Interviewer: The target is a YCII-related domain-containing protein from Cellulomonas: MSTTTTWTVLLYGDEASWKALDGPALEALDASHRTFVARCAADGHEILASEQLEYAATARVVRRSAGRPAAPTDGPFAETAEQLGGFYLVRTADGVALAQLVAEVLTEDADIRPSVDHSA

The starting antibody Fv, with heavy (HC) and light (LC) chains each numbered sequentially, is: VH: EVQLVESGGSVVQPGRALRLSCAASGITLSSYSMYWVRQAPGKGLEWLGVIIRRRGFSYYADSVKGRFTISRDNSKNTLYLQMNSLRIEDTAVYYCAKNGRIFFIFSLRMDVWGQGTTVTVSS VL: QSVLTQPRSVSGSPGQSVTISCTGTSSDVELFEFVSWYQQHPGKAPKFMIYDVSNRASGVPDRFSGSKSGNTASLIISGLQAEDEADYYCSSLLKAFQQVFGGGTQLTVL

Backbone model:
């Protein structure tokens, strides 16, 4: 019996590039995520949650200065072209295989890390 | 609570046009892909089309392509179905439905439906 | 042709299990991996029950389950109850962003 852990898959991309996708390119991007979801089910990676975030300009941003929060401002949080676009929360016995699957199937850049387990 | 309320259904003659509305509350409509589905009396469900979240591209079933147009007004949080060149076989209850939020745009998750509005095309 | 085929009707007794099938052709059902199921009582809007073959929508009792084998998806209803009497529709991807519903199955609880 394999021990499962929860992994967070954070997906990043260039919002200008996403906004410029035409219909066929949007279909292809969507198909890659459908394939990822189907492969997760087949390979025993359980998707617990996922969300696609609104564009970064819609965010409310809180920063700390001298240990105190400043008043919330509008996004983006990151001052780069690459922005957080969404996530998957995945329970799996094999996070290395999950990362390989992300690399094989999805087109976004990804930061894939095990979540802290507070239960034991 | 998310709610969708269709309106605009009426009795019209063949060849005429009609616009249906779907007012959304509890969500920002442009954040979700939105669907129109119809059901003729005594018949099954027929998918009509989708407007894709954010970008607003639309895709249609072959049965209505060229005659029906899906649009939205984000300031009114309202989805529309413009139906032109109506035919007797367009008689149905028309539903709007919301896609469940997930990463991919296309989803078979019509998780919230309106109550429907009835269109009758007769001469 | 490229349609989802469901039996016209099925029946069962309270407490029994029934299975409703949904079969697609390979030529037009591009991603039969993504089948959803909807329940519709007379005069009501459809209710979202199952997505992605086997996942229950929020609030759906665990006596409803889904599975797939080849090009056939199945909705399984165990512990059949009177309120389960309704029409049931499967839905799948036909092609890029286009969806299709099966013809519907009338479930009678005897």
């Amino acid at each position: 019996m394999s021990t499962t852990t929860t992994w967070t898959v954070l997906l990043y991309g260039d919002e200008a590039s996403w906004k410029a996708l035409d219909g066929p390119a949007l279909e292809a991007l969507d198909a890659s995520h459908r394939t990822f979801v189907a492969r997760c089910a087949a390979d025993g990676h359980e998707i617990l949650a996922s969300e696609q975030l609104e564009y970064a300009a819609t965010a409310r941003v809180v920063r700390r200065s001298a240990g105190r929060p400043a008043a919330p401002t509008d996004g983006p949080f990151a001052e780069t072209a690459e922005q957080l676009g969404g996530f998957y929360l995945v329970r799996t016995a094999d996070g290395v295989a999950l990362a390989q699957l992300v690399a094989e199937v999805l087109t976004e850049d990804a930061d894939i890390r095990p979540s802290v387990d507070h239960s034991a | 609570e998310v709610q969708l309320v269709e309106s605009g259904g009426s009795v019209v003659q063949p060849g005429r046009a009609l616009r249906l509305s779907c007012a959304a509350s509890g969500i920002t409509l442009s954040s979700y892909s939105m669907y129109w589905v119809r059901q003729a009396p005594g018949k099954g469900l027929e998918w009509l089309g989708v407007i894709i979240r954010r970008r607003g591209f639309s895709y249609y079933a072959d049965s209505v392509k060229g005659r029906f147009t899906i649009s939205r007004d984000n300031s009114k949080n309202t989805l529309y179905l413009q139906m032109n060149s109506l035919r007797i076989e367009d008689t149905a209850v028309y539903y709007c439905a919301k896609n469940g939020r997930i990463f991919f745009i296309f989803s078979l998750r019509m998780d919230v439906w309106g109550q429907g509005t009835t269109v009758t095309v007769s001469s | 042709q490229s349609v989802l085929t469901q039996p016209r009707s099925v029946s069962g007794s309270p407490g029994q299990s029934v299975t409703i099938s949904c079969t697609g052709t390979s030529s037009d059902v591009e991603l039969f991996e993504f089948v959803s199921w909807y329940q519709q009582h007379p005069g009501k809007a459809p209710k979202f029950m199952i997505y992605d073959v086997s996942n229950r929508a929020s609030g759906v009792p665990d006596r409803f389950s889904g599975s797939k084998s080849g090009n056939t998806a199945s909705l399984i209803i165990s512990g059949l109850q009177a309120e389960d009497e309704a029409d049931y529709y499967c839905s799948s991807l036909l092609k890029a962003f286009q969806q299709v519903f099966g013809g519907g199955t009338q479930l009678t609880v005897l």

Designer: Every structure and outcome here is a computed prediction, not a measurement.

Interviewer: The first candidate changes HC serine 31 to arginine and HC phenylalanine 57 to asparagine. The serine hydrogen-bonds to target Glu54, and the ring rests on target Asp22, Gly23 and Leu26. Is it predicted to bind more tightly than the start?

Designer: No, it is predicted to bind less tightly, and its placement is uncertain. Losing the ring may matter, but the swaps can't be separated.

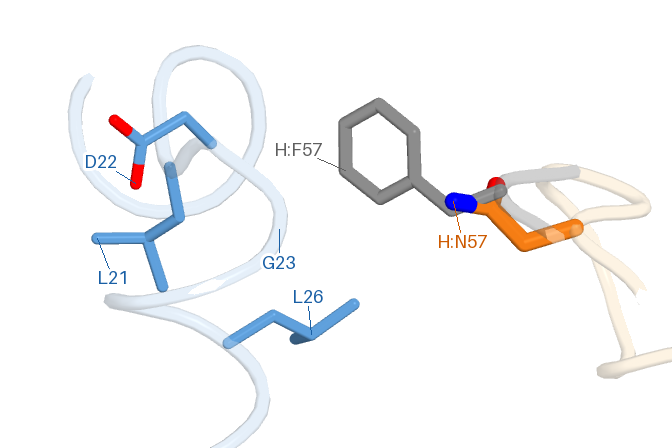
HC phenylalanine 57 to asparagine near target Asp22, Gly23 and Leu26, with the old side chain gray, the new orange and the target blue. Only one of the repeated predictions is pictured each time, with dashes for its possible hydrogen bonds; the text follows the consensus of the predictions, so the two can differ.

Interviewer: Consider HC phenylalanine 103 to tyrosine with LC alanine 96 to serine. The ring nestles among target residues including Leu11, His33 and Tyr88, while the alanine grazes target Glu27. Is modelled binding raised, lowered or preserved?

Designer: Raised, in the prediction, so this becomes the incumbent. The tyrosine keeps most of that site and adds target Ser50, and the serine settles against target Glu27. Either added hydroxyl might suit these partly polar surroundings.

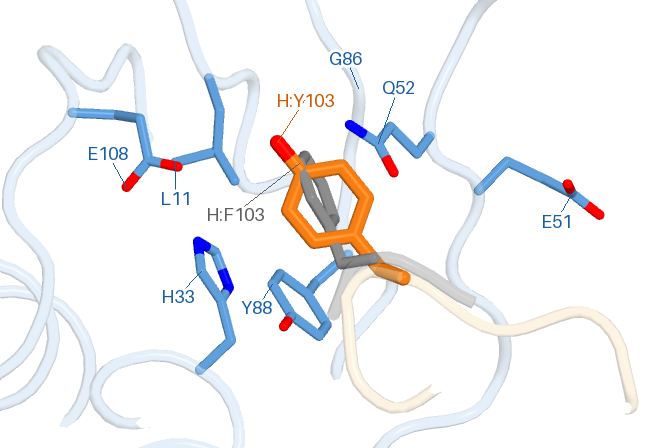
HC phenylalanine 103 to tyrosine among target Leu11, His33, Gln52 and Tyr88.

Interviewer: How is recognition affected by HC arginine 54 to glutamine with LC phenylalanine 34 to glutamate? The arginine salt-bridges target Glu54, and the ring covers target Arg34, Val37 and Ala38.

Designer: Predicted recognition suffers badly, with no reliable arrangement emerging. Removing a charge pair while putting an acid on a largely nonpolar patch is plausibly costly.

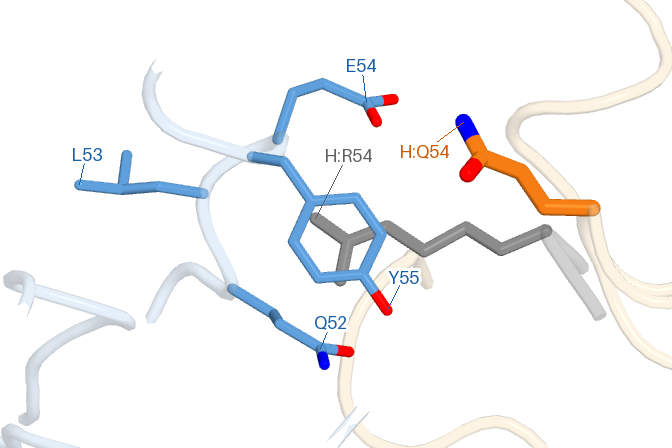
HC arginine 54 to glutamine, overlaid on the earlier pose near target Glu54 and Tyr55.

Interviewer: Take HC phenylalanine 104 to arginine, LC leucine 31 to isoleucine and LC phenylalanine 34 to leucine. The first touches target Leu29, His33 and Gln52, the second skims target Arg34, and the third covers that same patch around target Val37. Does this at least match the incumbent?

Designer: No, it is predicted to fall far short, and can't be placed dependably. Two aromatic rings go at once, which probably costs packing.

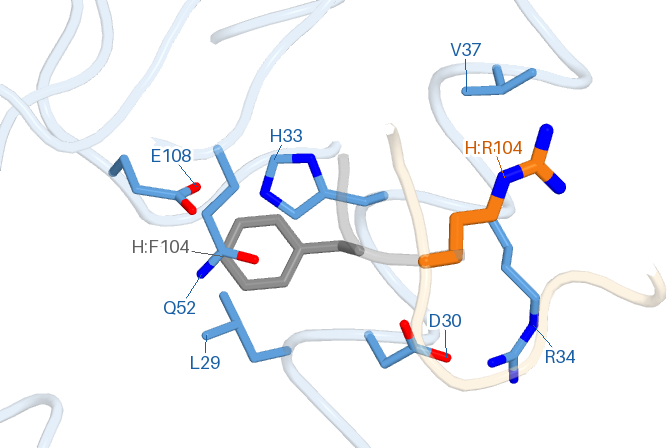
HC phenylalanine 104 to arginine, overlaid on the earlier pose near target Leu29, His33 and Gln52.

Interviewer: Any benefit from LC glutamate 33 to valine, leucine 93 to serine and leucine 94 to proline? The first two touch target Ala38 and Arg34 respectively, and the third has no lasting contact.

Designer: Yes, a predicted benefit, and all three carry forward. The valine offers target Ala38 a nonpolar partner, the serine hydrogen-bonds to target Arg34 through side chain and backbone, and the proline brushes that arginine. HC Phe104 also gains target Glu51, Phe87 and Tyr88. Better-matched chemistry seems likely, though no single swap earns the credit.

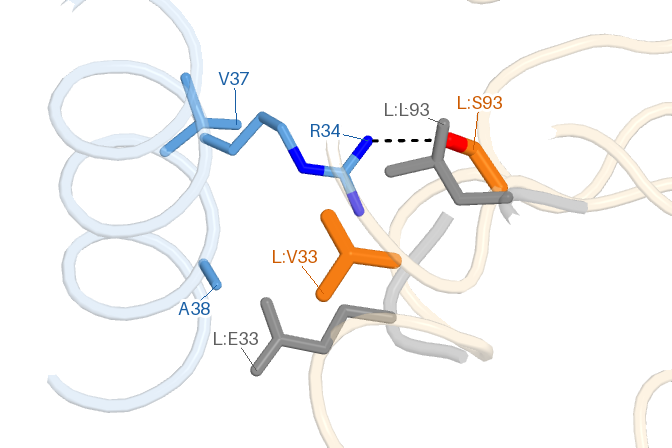
LC glutamate 33 to valine and leucine 93 to serine beside target Arg34, Val37 and Ala38.

Interviewer: Now leucine goes in three times: HC arginine 101 to leucine, HC isoleucine 105 to leucine and LC proline 94 to leucine. Only the isoleucine has substantial contact, with target His33, Arg34 and Val37. Is predicted binding tighter?

Designer: No, modelled binding is much weaker. HC Leu105 moves to target Asp30, the other leucines make only glancing contact, and HC Phe104 loses target Glu51 and Phe87. Isoleucine's shape may help seat this loop.

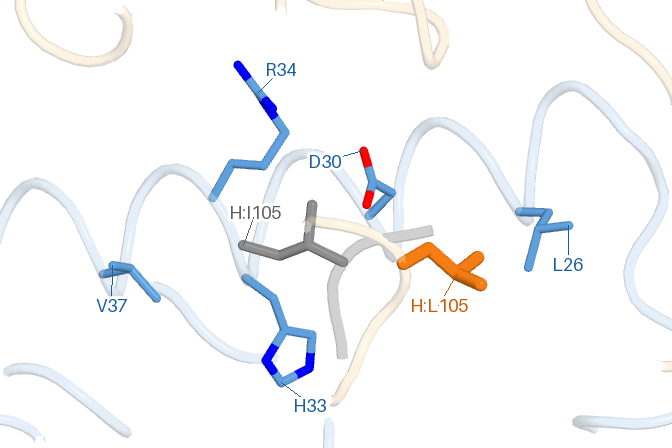
HC isoleucine 105 to leucine near target Asp30, His33, Arg34 and Val37.

Interviewer: HC Ser107 brushes target Asp30, and LC Val33 meets target Ala38. Do HC serine 107 to glycine and LC valine 33 to lysine tighten computed binding?

Designer: No, they are expected to loosen it. Neither newcomer holds a contact. Lysine probably suits the alanine poorly, and glycine may slacken the loop.

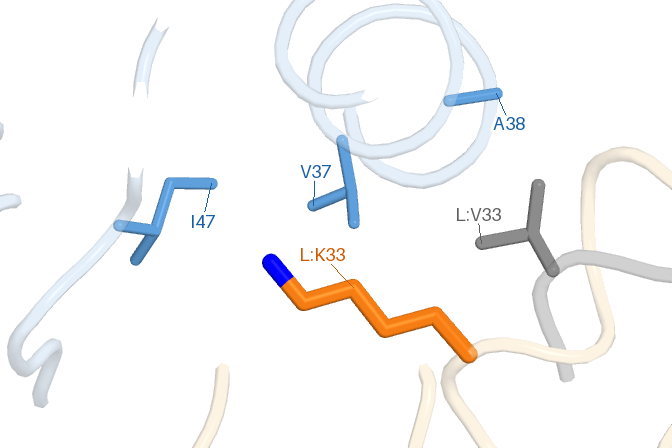
LC valine 33 to lysine near target Val37 and Ala38.

Interviewer: Consider HC isoleucine 105 to proline with LC serine 93 to lysine. The isoleucine lies on the target's helix, and the serine hydrogen-bonds to its Arg34. Which way does modelled binding go?

Designer: Sharply down, in the prediction. Yet the proline keeps the same partners and the lysine salt-bridges target Asp30, so the contacts don't readily explain it. The serine's side-chain hydrogen bond does disappear.

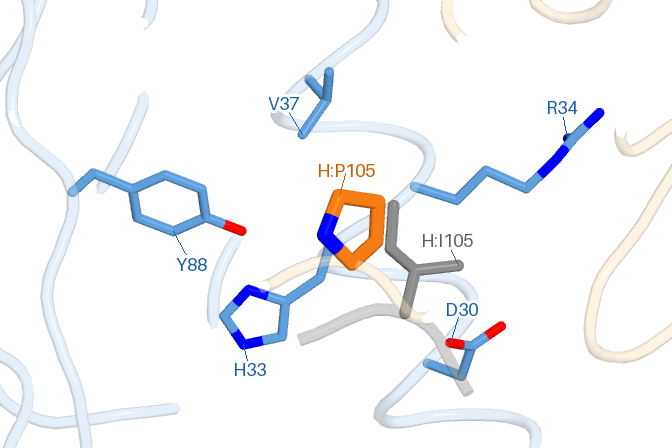
HC isoleucine 105 to proline beside target His33, Arg34 and Val37.

Interviewer: What happens to recognition with HC arginine 54 to glycine and LC serine 96 to aspartate? The arginine pairs with target Glu54, and the serine now hydrogen-bonds to target Asp30 and the Ala31 backbone.

Designer: Predicted recognition suffers greatly, leaving no trustworthy pose. Glycine can't form the salt bridge, and aspartate would likely be repelled by target Asp30 and Glu27.

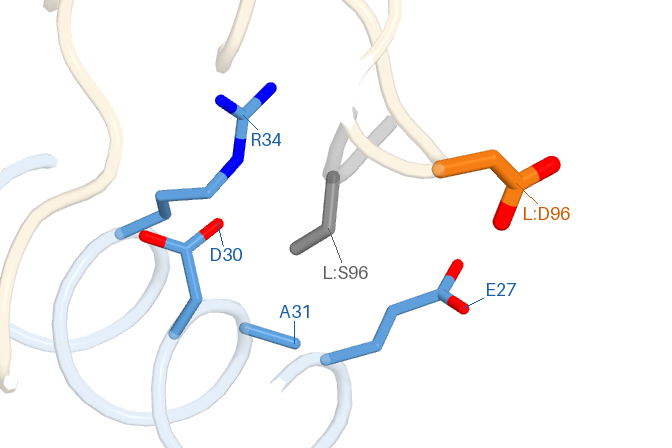
LC serine 96 to aspartate near target Glu27, Asp30 and Ala31.

Interviewer: HC Phe106 and LC Phe97 both lie against target Leu26 and Asp30. Do HC phenylalanine 106 to tryptophan and LC phenylalanine 97 to leucine keep pace with the incumbent?

Designer: No, the prediction falls short. Both lose target Leu26, and the tryptophan shifts toward target His33, Arg34 and Val37. Its bulk may displace HC Ile105, which loses that histidine.

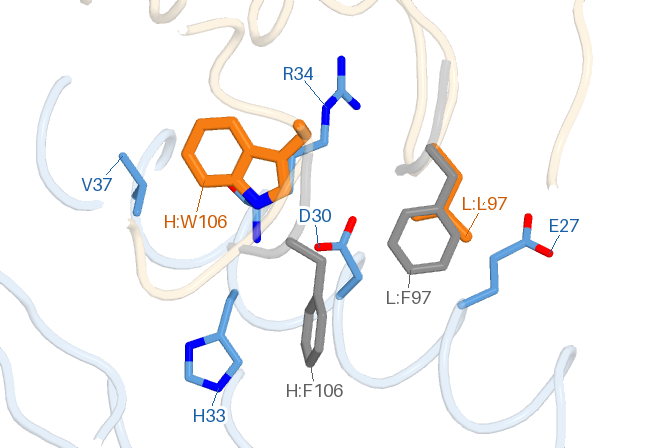
HC phenylalanine 106 to tryptophan and LC phenylalanine 97 to leucine near target Glu27, Asp30 and His33, with the earlier binder overlaid on the new pose.

Interviewer: Any benefit from HC tyrosine 103 to phenylalanine and isoleucine 105 to leucine? The tyrosine now touches target Ser50, and the isoleucine target His33, Arg34 and Val37.

Designer: None, they are a predicted liability. HC Phe103 returns to the site around target Leu11, HC Phe104 loses contacts there, and the leucine only skims target Asp30. The loop apparently reseats less favorably.

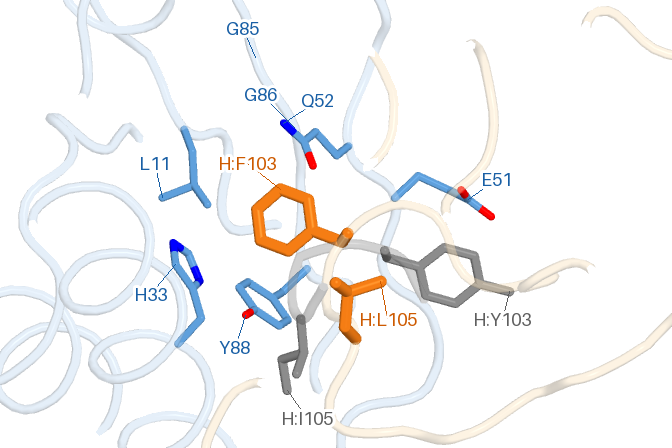
HC tyrosine 103 to phenylalanine and isoleucine 105 to leucine near target Leu11, His33 and Tyr88.

Interviewer: Take HC arginine 55 to lysine, LC phenylalanine 34 to valine and LC serine 96 to asparagine. The arginine bonds to the target's Leu21 backbone, the ring covers target Arg34 and Val37, and the serine holds target Asp30. Is binding expected to be tighter?

Designer: No, computed binding is far weaker. The lysine keeps the backbone bond, but the valine scarcely reaches target Val37, and the asparagine trades target Asp30 for the Glu27 backbone. The light-chain losses look the likelier cause.

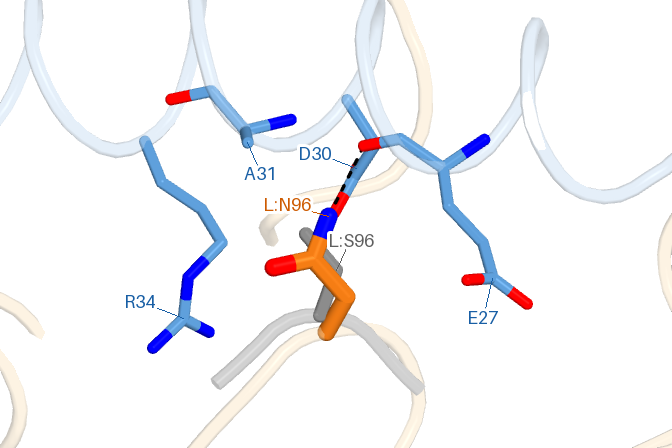
LC serine 96 to asparagine near target Glu27, Asp30 and Ala31.

Interviewer: With HC isoleucine 52 to alanine, phenylalanine 57 to proline and isoleucine 105 to leucine, is the candidate predicted to bind more tightly? The first grazes target Leu26, the second spans target Asp22, Gly23 and Leu26, and the third sits by target His33, Arg34 and Val37.

Designer: No, less tightly, by prediction. The alanine loses touch, the proline keeps only target Leu26, and the leucine slides to target Leu29 and His33. Thinner packing is a plausible reason.

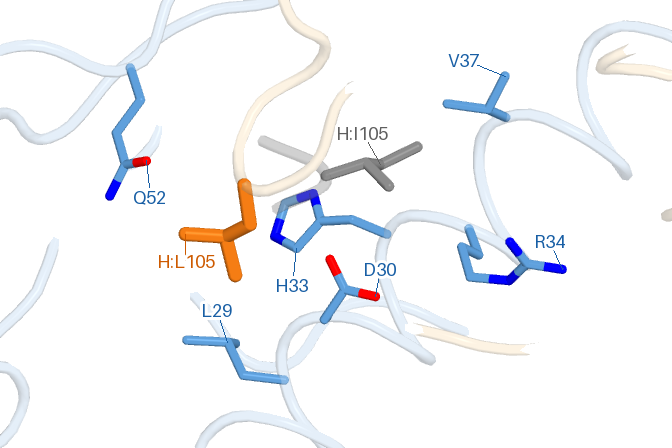
HC isoleucine 105 to leucine near target Leu29, His33 and Val37.

Interviewer: Consider HC arginine 54 to asparagine with HC phenylalanine 106 to proline. The arginine pairs with target Glu54, while the phenylalanine covers target Leu26 and bonds to target Asp30 through its backbone. What is the effect?

Designer: Modelled binding drops. The asparagine only brushes the glutamate, and the proline rests on target Arg34. Proline has no backbone NH to donate, so both swaps probably remove polar anchors.

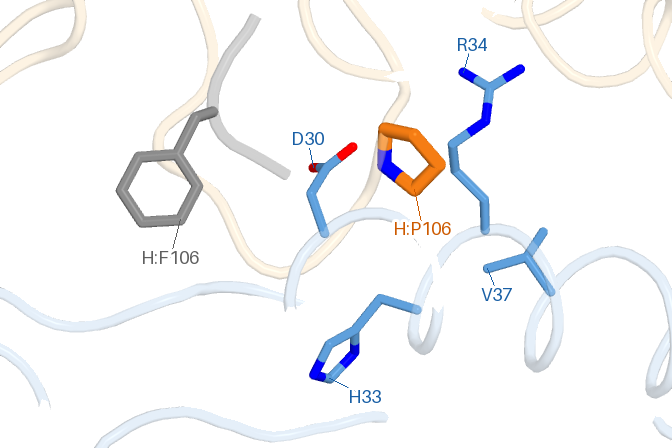
HC phenylalanine 106 to proline near target Asp30 and Arg34, with the earlier binder overlaid on the new pose.

Interviewer: How does recognition respond to HC tyrosine 103 to isoleucine and isoleucine 105 to asparagine? These positions touch target Ser50 and the helix around target Val37, respectively.

Designer: Predicted recognition suffers. HC Ile103 reaches target Ser50, Glu51 and Gln52, but the asparagine leaves its patch and HC Phe104 loses target Leu11, Glu51 and Gln52. Again, the loop seems to fit less well as a unit.

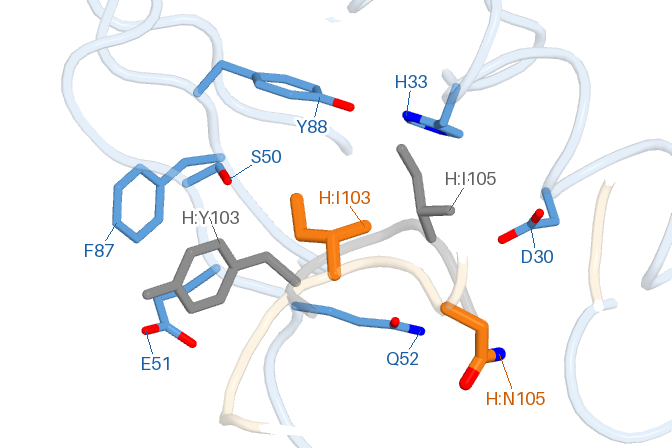
HC tyrosine 103 to isoleucine and isoleucine 105 to asparagine near target Asp30, Ser50 and Gln52.

Interviewer: Neither HC Ser31 nor LC Asn55 has a steady contact in the incumbent. Do HC serine 31 to arginine and LC asparagine 55 to lysine at least match it?

Designer: Yes, they are predicted to surpass it, and both stay. The arginine salt-bridges target Glu54, while the lysine just grazes target Ile47. Charge pairing is the likelier explanation. The same arginine swap appears in the first candidate, so that setback may reflect its partner swap or the different background.

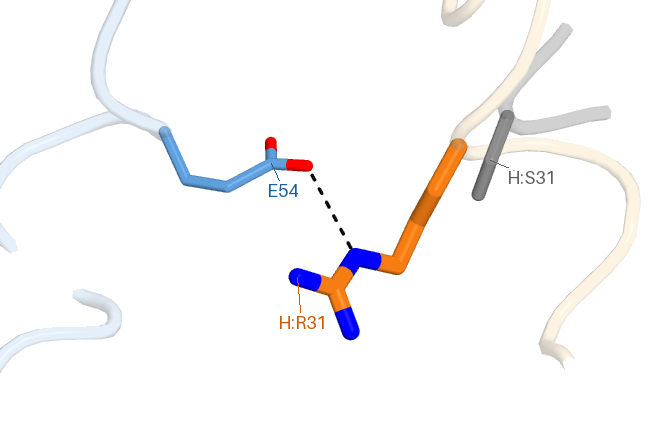
HC serine 31 to arginine beside target Glu54.

Interviewer: Which design is best overall?

Designer: That one, predicted to be far better than the start, with moderate confidence in its interface: VH: EVQLVESGGSVVQPGRALRLSCAASGITLSRYSMYWVRQAPGKGLEWLGVIIRRRGFSYYADSVKGRFTISRDNSKNTLYLQMNSLRIEDTAVYYCAKNGRIYFIFSLRMDVWGQGTTVTVSS VL: QSVLTQPRSVSGSPGQSVTISCTGTSSDVELFVFVSWYQQHPGKAPKFMIYDVSKRASGVPDRFSGSKSGNTASLIISGLQAEDEADYYCSSSPKSFQQVFGGGTQLTVL

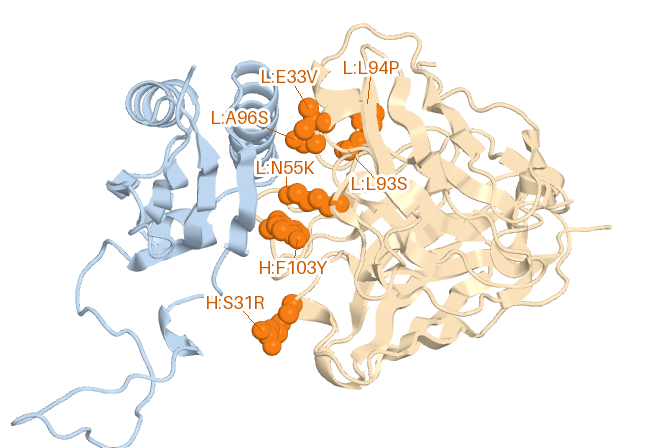
The final complex, with the target pale blue, the binder pale orange and side chains changed from the start as orange spheres.

Interviewer: What does this target want from a binder?

Designer: The predictions favor a ring-rich core. HC Phe104 sits among target Leu11, His33, Phe87 and Tyr88, flanked by HC Tyr103 and Ile105. Phenylalanines at HC 57, HC 106 and LC 97 cover target Leu26, while LC Phe34 and Val33 supply nonpolar cover for target Val37 and Ala38.

Around that core, they favor arginines at HC 31 and 54 for target Glu54, and small hydrogen-bonding serines at LC 93 and 96 for target Arg34 and Asp30. They disfavor replacing those phenylalanines or HC Ile105, removing the charge at HC 54, or putting an acid beside target Asp30. Since the swaps come in groups, each preference remains an inference.